# Mutations in a minibinder against an Oxalobacteraceae copper metallochaperone

The starting design was a 64-residue, three-helix minibinder that laid its third helix across the strands and adjoining loops of its target, a copper metallochaperone from Oxalobacteraceae. All structures and binding effects described here were predicted by computation, and none was measured.

Target sequence: MSLRSASLFVCALALSISAQAHEYQLGKLHIGHPYARATVPGQPSGGAFLSIENTGQETDKLIDVSSPAAKSTEIHTMSMDDNIMKMRQVNDIELKPASKLDMTPGNGYHIMLIGLTQPLKAGDKFPLTLTFQKAGKIEVSVHVTDMSGKQGEATHQH

Starting binder sequence: SEAELRRTIRRFMRQVIDQFEIEPTPERAEEVVDAVAERFRGEPLTIPILKAIMETVALFLIGQ

Predicted starting complex, target first:
């Protein structure tokens, strides 16, 4: 009679579900707070944002992003100098040792979801696959938020 | 004010149009102004809000 194995399996499964709320780890990279803003009618593309902390001793690079939620995805950087907007697609993001990148709207890097397959509604979730040069691939769940008048914080489960 | 918000949106829209060589129809341009204005109505036009407005305008125009 073997009661011991079944109990451990069930507990592990439940914990796995809870652990996927909004933080992910891939080797020495800690990925947090993947979110997107809800879209309004007529908005064909979306923006996604997350943080990446490199706790390792080697430089890595984010070299690709992809999602079934959009026809294509691009990494963009944005700045505003003297009221002139500059936005540029980049091929990668360098992640130096012991560094943290925080993506926020209009400030540095963000992920552009071009040609959304459907509008993004607050409370929705969709997958986003990140490819790093050294650490490999990870799929994260992007949580859609309604950011009407609020600053970019992951307020979700109150 | 509402007028100030809409002027800001149109200014950013012109910048996106010029930078990406995207020419929306007049009807589409007005739809973008209306939609973005609705999203940001009542917000103070601080630097963070201006950056969010710029990004939202770009998301409306890129990926047509």

Helix 3 ran from the target's Met80 to its Val40–Gln43 loop, crossing a methionine-rich surface that included Met78, Met85, Met87 and Met112. Helix 1 lay alongside, against target Met85 and Met87. Each round mutated the best design so far, called the template.

## Round 1: p.Lys51Phe/p.Ile62Phe

Binder Lys51 touched target Gly106, while Ile62 rested on target Met112 and hydrogen-bonded through its backbone to Ser45. The change seemed to help predicted binding, and both mutations were kept. Phe51 spread over target Met78, Ser79, Met80, Met85, Gly106 and Asn107, and Phe62 added His76. Aromatic rings fit well against flexible methionines, which probably contributed, though neither mutation was tested alone.

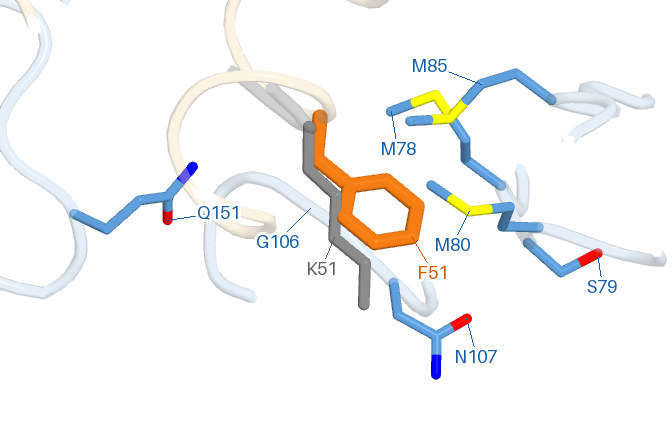
The p.Lys51Phe site, with the old side chain gray, the new one orange, and target residues including Met78, Met80, Met85 and Gly106 blue. Each close-up shows one of several predicted models, with close polar atoms joined by dashes; the text goes by what most predictions agree on, which may be fewer bonds.

## Round 2: p.Gln15Met/p.Arg28Ser/p.Phe62Tyr/p.Gly63Trp

Binder Gln15 and Gly63 only grazed the target, Arg28 hydrogen-bonded to its Gly42 backbone, and Phe62 lay against its His76 and Met112. When evaluated, the combination hurt predicted binding and was dropped. Tyr62 gained a hydrogen bond to target Glu74 and Trp63 met target Pro44, but Met15 stayed marginal and Ser28 lost contact. The contacts did not single out a cause.

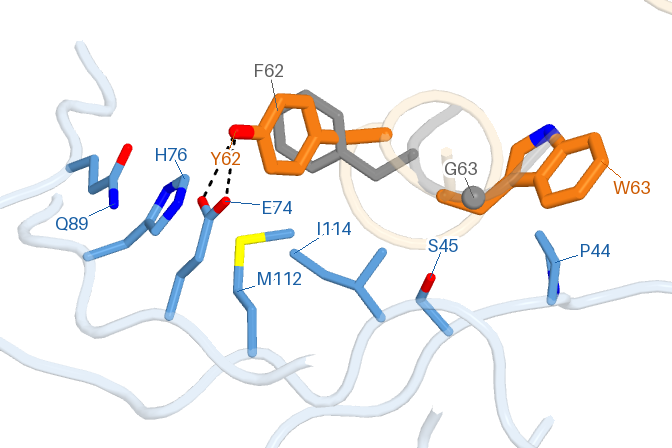
The p.Phe62Tyr/p.Gly63Trp sites with target Pro44, Glu74, His76 and Met112.

## Round 3: p.Phe60Thr

Binder Phe60 covered target Val40, Gly42 and Gln43. The variant's modelled binding underperformed the template, which was retained. Thr60 reached only Gln43, suggesting that a small side chain could not span this loop.

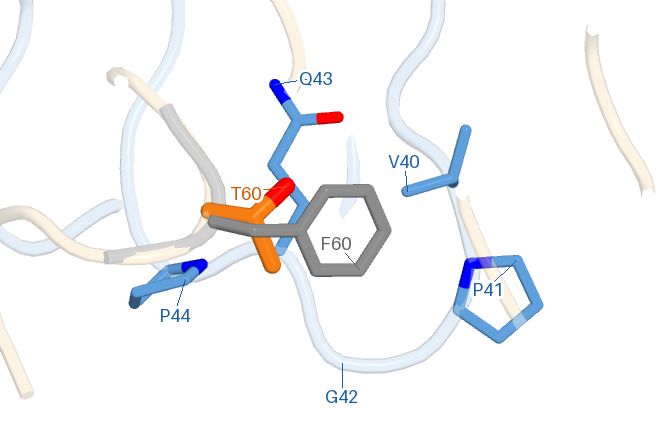
The p.Phe60Thr site with the target loop from Val40 to Pro44.

## Round 4: p.Pro48Glu/p.Ala52Gln

Binder Pro48 had no lasting contact, and Ala52 just brushed target Arg37. Tighter binding was computed for the pair, which was carried forward. Glu48 also stayed clear of the target, whereas Gln52 hydrogen-bonded to Arg37. The reach of the longer polar side chain was the likelier explanation, although it was not isolated.

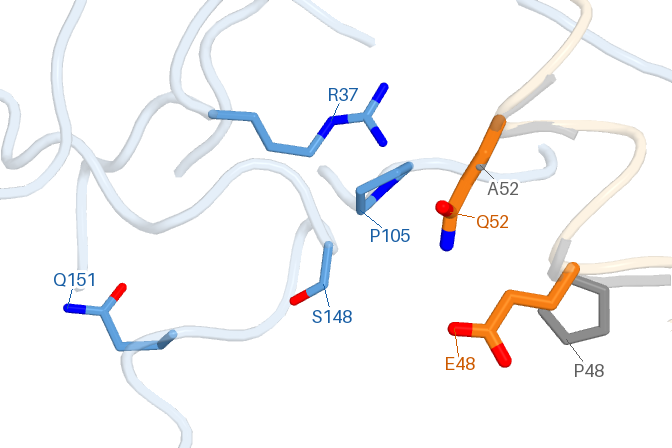
The p.Pro48Glu/p.Ala52Gln sites with target Arg37 and Pro105.

## Round 5: p.Glu55Leu

In this template, binder Glu55 formed a salt bridge with target Arg37. Bearing p.Glu55Leu, the binder was predicted to bind more strongly and became the template. Leu55 settled among target Phe49, Met78, Pro105 and His110, and binder Gln52 also reached Pro105. Filling this largely nonpolar patch was apparently worth more than the charge pair.

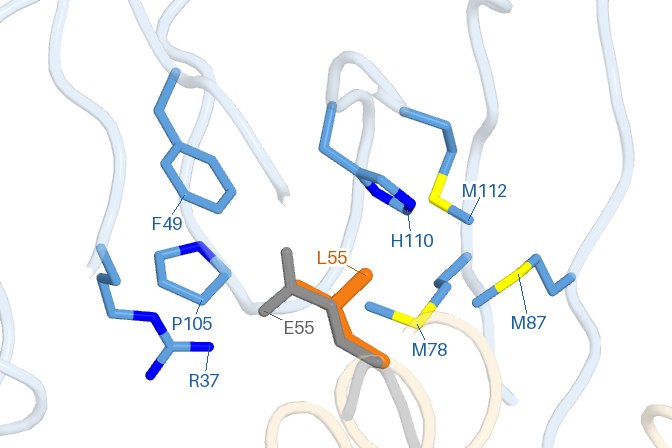
The p.Glu55Leu site with target Arg37, Phe49, Met78, Pro105 and His110.

## Round 6: p.Leu55Pro/p.Phe62Trp

Binder Leu55 occupied that patch, and Phe62 touched target His76, Met112 and Ile114. The variant's predicted affinity sank far below that of the template, and it was discarded. No reliable bound arrangement emerged. Proline lacks the backbone NH that a helix needs and may have disrupted helix 3, though the bulk of Trp62 could also have mattered.

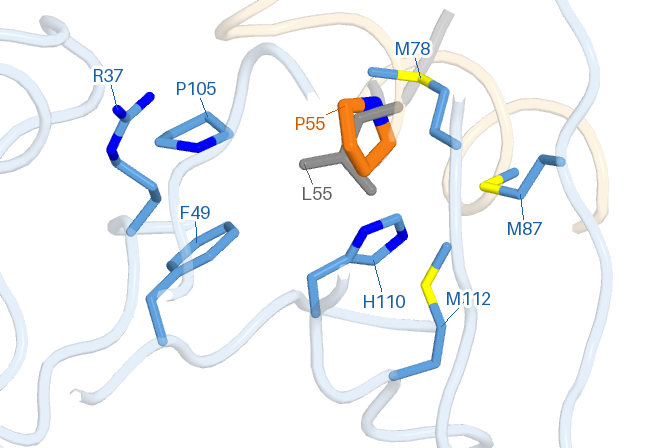
The p.Leu55Pro site with target Phe49, Met78, Pro105 and His110.

## Round 7: p.Phe20His/p.Ile47Arg/p.Gln52Asp/p.Phe62Leu

Binder Phe20 touched target His76, Met87 and Arg88, while Ile47 met target Met80, Gln52 bonded to target Arg37, and Phe62 sat as before. The change seemed to hurt predicted binding and was not kept. Arg47 stayed on Met80 and Asp52 made a salt bridge with Arg37, but His20 merely skimmed His76 and Leu62 kept only its backbone bond. Thinner packing at binder positions 20 and 62 together may have outweighed the salt bridge.

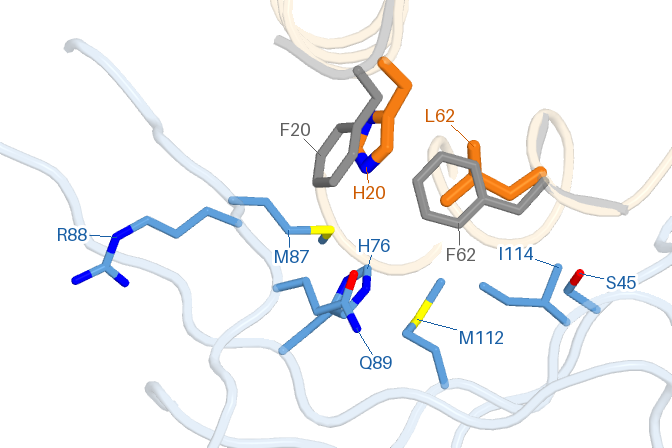
The p.Phe20His/p.Phe62Leu sites with target His76, Met87, Arg88 and Met112.

## Round 8: p.Phe12Leu/p.Phe20His

Binder Phe12 leaned on target Met85, and Phe20 on target His76, Met87 and Arg88. On evaluation, the pair neither clearly helped nor hurt predicted binding, so the template stood. Leu12 made only faint contact, while His20 touched Met87 and hydrogen-bonded to its backbone, possibly offsetting the lost packing. Binder Gln52 also lost its bond to target Arg37 without an evident net cost.

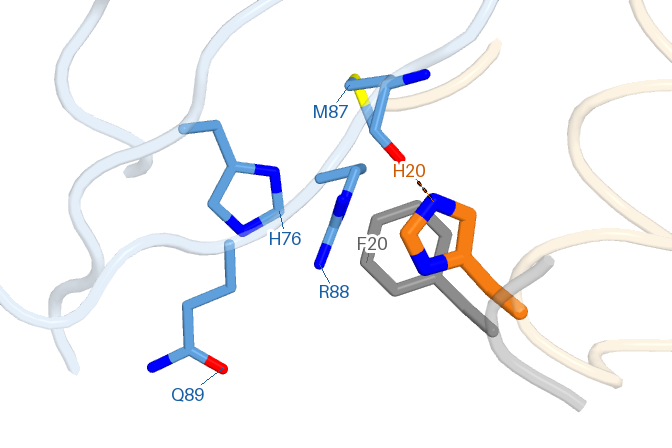
The p.Phe20His site with target His76, Met87, Arg88 and Gln89.

## Round 9: p.Phe20Val/p.Ile47Tyr/p.Phe51Tyr/p.Leu59Val

Binder Phe20, Ile47 and Phe51 all touched target methionines, and Leu59 lay over target Gln43, Ser45, Gly46, Gly47 and Met112. The variant underperformed the template in modelled binding and was set aside. Val20 lost contact, Val59 no longer reached Gly47, Tyr47 broadened its contacts, and Tyr51 shifted to hydrogen-bond with target His110 and the Tyr109 backbone. Binder Leu55 came away from target Met78 and Pro105, so several losses of packing may have added up.

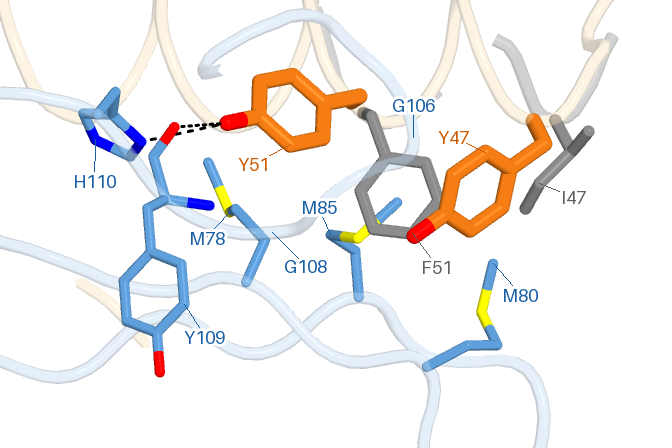
The p.Ile47Tyr/p.Phe51Tyr sites with target Met78, Met80, Tyr109 and His110.

## Round 10: p.Leu59Ile/p.Phe62Leu

Binder Leu59 covered the target's Ser45–Gly47 stretch, Phe62 met its His76 and Ile114, and both touched its Met112. Essentially unaltered binding was computed, and the template stayed. Both new residues kept Met112 and their backbone bonds to Ser45, while giving up Gly47, His76 and Ile114. Medium-sized hydrophobic side chains apparently sufficed here.

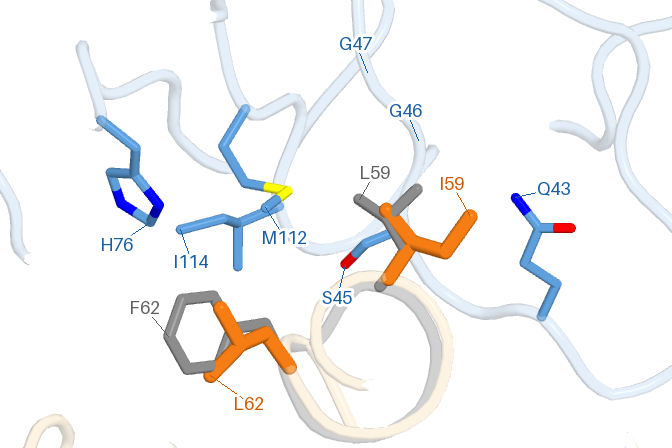
The p.Leu59Ile/p.Phe62Leu sites with target Ser45, Gly47, His76 and Met112.

## Round 11: p.Arg39Trp/p.Phe62Ser

Binder Arg39 sat near the like-charged target Arg37, touching target Met147 and bonding to its backbone, while Phe62 covered target His76, Met112 and Ile114. With these mutations, the binder was predicted to bind far less strongly, and neither was kept. Trp39 moved to target Val40 and Gly149, Ser62 lost His76 and Met112, and binder Gln52 released Arg37. Uncovering Met112 was a plausible cost, but could not be separated from the effect of Trp39.

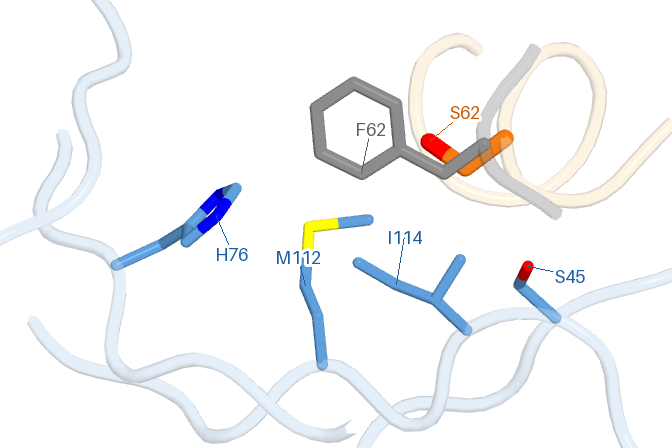
The p.Phe62Ser site with target Ser45, His76, Met112 and Ile114.

## Round 12: p.Arg28Glu/p.Phe60Trp

Binder Arg28 hydrogen-bonded to the backbone of target Gly42, in the loop covered by binder Phe60. The variant's predicted affinity stayed about level with the template, which remained in place. Glu28 lost contact, while Trp60 kept target Val40, Gly42 and Gln43 and added Pro44. Either the Arg28 bond mattered little or the larger ring made up for it.

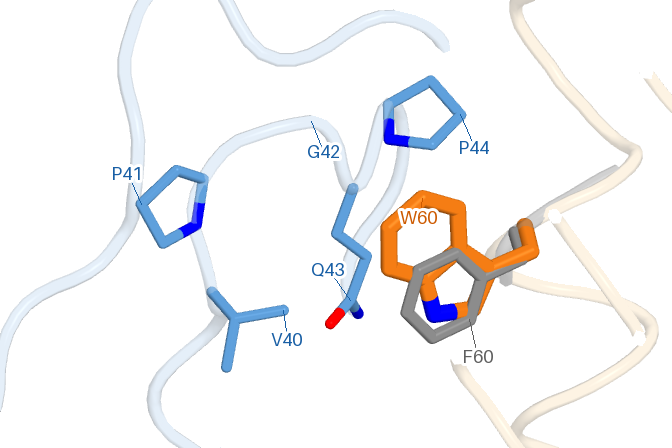
The p.Phe60Trp site with target Val40, Gly42, Gln43 and Pro44.

## Round 13: p.Phe51Ile/p.Gln64Ser

Binder Phe51 touched target Met78, Ser79, Met85, Gly106 and Asn107, and the terminal Gln64 grazed target Pro44. The change seemed to hurt predicted binding badly and was rejected. Ile51 retained only Gly106, binder Leu55 lost Met78, and Ser64 remained peripheral. The likeliest cause was that short, branched isoleucine could not reach the methionines as the ring had.

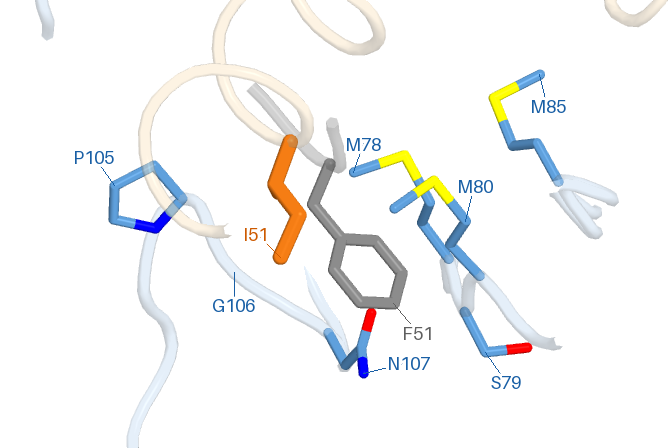
The p.Phe51Ile site with target Met78, Met85, Gly106 and Asn107.

## Round 14: p.Ile47Tyr/p.Phe51Gln

Binder Ile47 rested on target Met80, and Phe51 bridged the target's methionines and Gly106 loop. When evaluated, the pair hurt predicted binding, leaving the template unchanged. Both new residues hydrogen-bonded to target Asn107, and Gln51 still reached target Met78 and Met85. A polar amide probably matched that surface less well than a phenyl ring, though Tyr47 may have shared the blame.

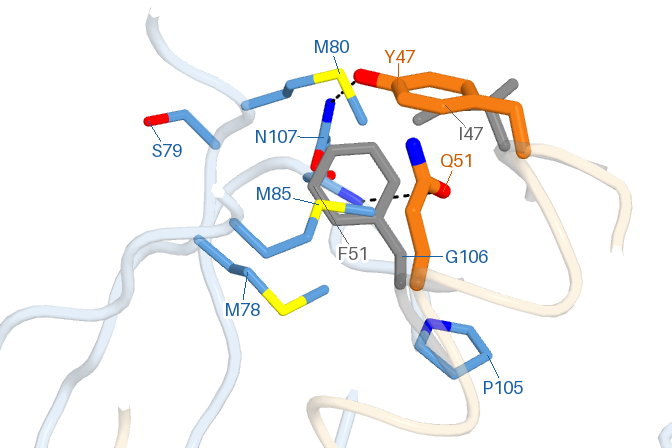
The p.Ile47Tyr/p.Phe51Gln sites with target Met78, Met80, Met85 and Asn107.

## Round 15: p.Thr56Glu/p.Leu59Asn

Binder Thr56 made no consistent contact, while Leu59 spanned the target's Ser45–Gly47 stretch and Met112. The variant's modelled binding fell short of the template, and it was dropped. Glu56 formed a salt bridge with target Arg37, but Asn59 lost Gly47 and Met112. Since Ile59 had given up Gly47 without evident harm, losing hydrophobic cover on Met112 was the more plausible cost.

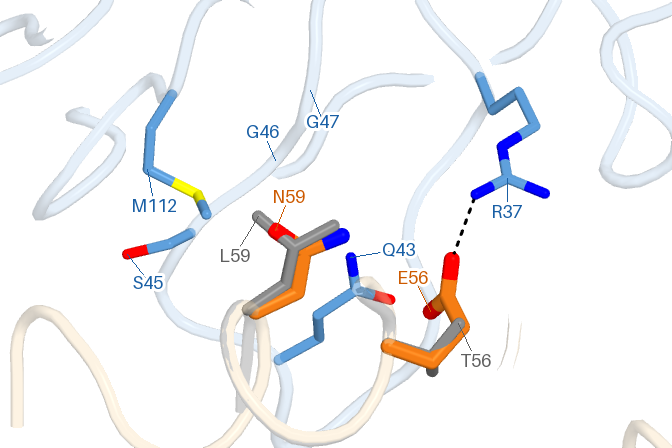
The p.Thr56Glu/p.Leu59Asn sites with target Arg37, Ser45, Gly47 and Met112.

## Round 16: p.Phe12Leu/p.Glu48Pro/p.Leu50Gln/p.Leu59Phe

Binder Phe12 touched target Met85 and Leu50 brushed it, Glu48 had no stable partner, and Leu59 sat as before. Tighter binding was computed, and all four mutations entered the template, restoring the original Pro48. Leu12 and Gln50 both contacted Met85, Pro48 stayed free, and Phe59 kept the same partners as leucine. A flat ring may have fitted better over the exposed backbone of target Gly46 and Gly47, but no single mutation could be credited.

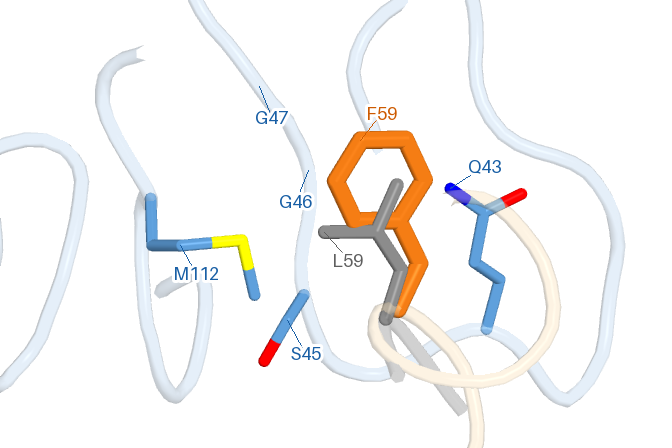
The p.Leu59Phe site with target Gln43, Ser45, Gly46, Gly47 and Met112.

## Round 17: p.Phe60Asp

Binder Phe60 still lay across target Val40, Gly42 and Gln43. Bearing p.Phe60Asp, the binder was expected to bind far less strongly, so phenylalanine stayed. Asp60 scarcely reached target Gln43 and Pro44, and binder Arg28 lost its bond to Gly42. Like threonine, aspartate was probably too small, and its charge would have been costly to remove from water.

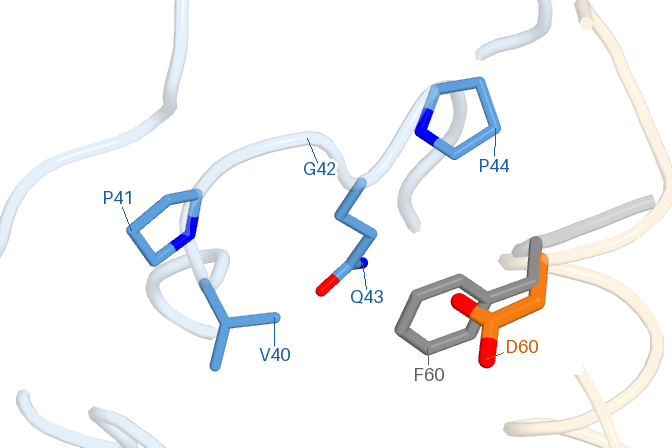
The p.Phe60Asp site with target Val40, Gly42, Gln43 and Pro44.

## Round 18: p.Pro44Leu

The binder's own Pro44 lay in a loop with no persistent target contact. The variant's predicted affinity stayed roughly level with the template, and the mutation was not adopted. Leu44 was equally unengaged, as suited a position outside the interface.

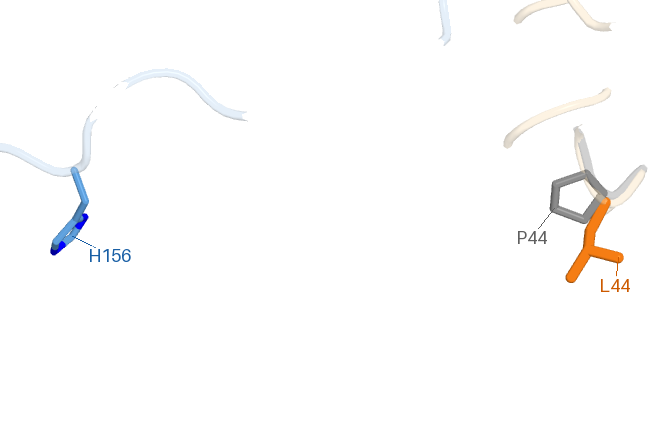
The binder's p.Pro44Leu site with target His156.

## Final design: p.Phe12Leu/p.Leu50Gln/p.Lys51Phe/p.Ala52Gln/p.Glu55Leu/p.Leu59Phe/p.Ile62Phe

The round 16 template was the best overall. Its predicted binding was far better than that of the starting design, and its interface was modelled with confidence.

Final binder sequence: SEAELRRTIRRLMRQVIDQFEIEPTPERAEEVVDAVAERFRGEPLTIPIQFQIMLTVAFFLFGQ

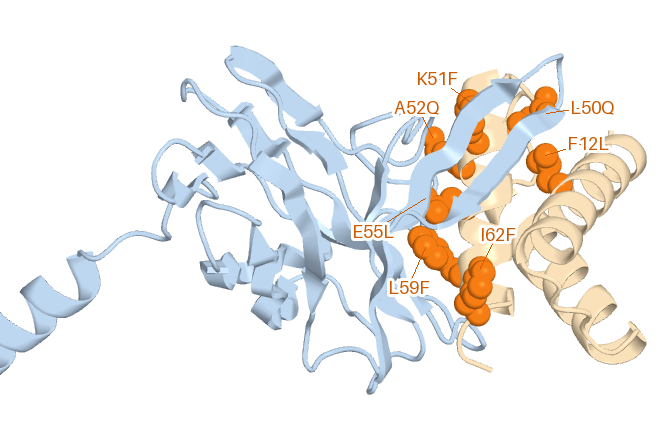
The whole final complex, with the target pale blue, the binder pale orange, and side chains that differ from the start as orange spheres.

## What the predictions favored

The predictions favored a hydrophobic face along binder helix 3 and the loop after it. They preferred phenylalanine at 51 against target Met78 and Met85, leucine at 55 beside target Phe49, and a large aromatic at 60 over the target's Val40–Gln43 loop. Binder positions 59 and 62 suited hydrophobic side chains covering target Met112, with their backbones bonded to Ser45. The best design had phenylalanine at both, although leucine or isoleucine at 59 and leucine at 62 could be accommodated.

Around this core, binder Gln52 offered target Arg37 a neutral partner, while Leu12 and Phe20 covered target Met85 and Met87. Histidine at 20 was tolerated in one combination.

The predictions argued most directly against small polar or charged residues at binder position 60 and glutamate at 55. Combined mutations also cautioned against proline within helix 3, replacing Phe51, and small polar residues at 59 or 62. Added hydrogen bonds or salt bridges did not lift predicted binding above the template when core packing was lost along the way.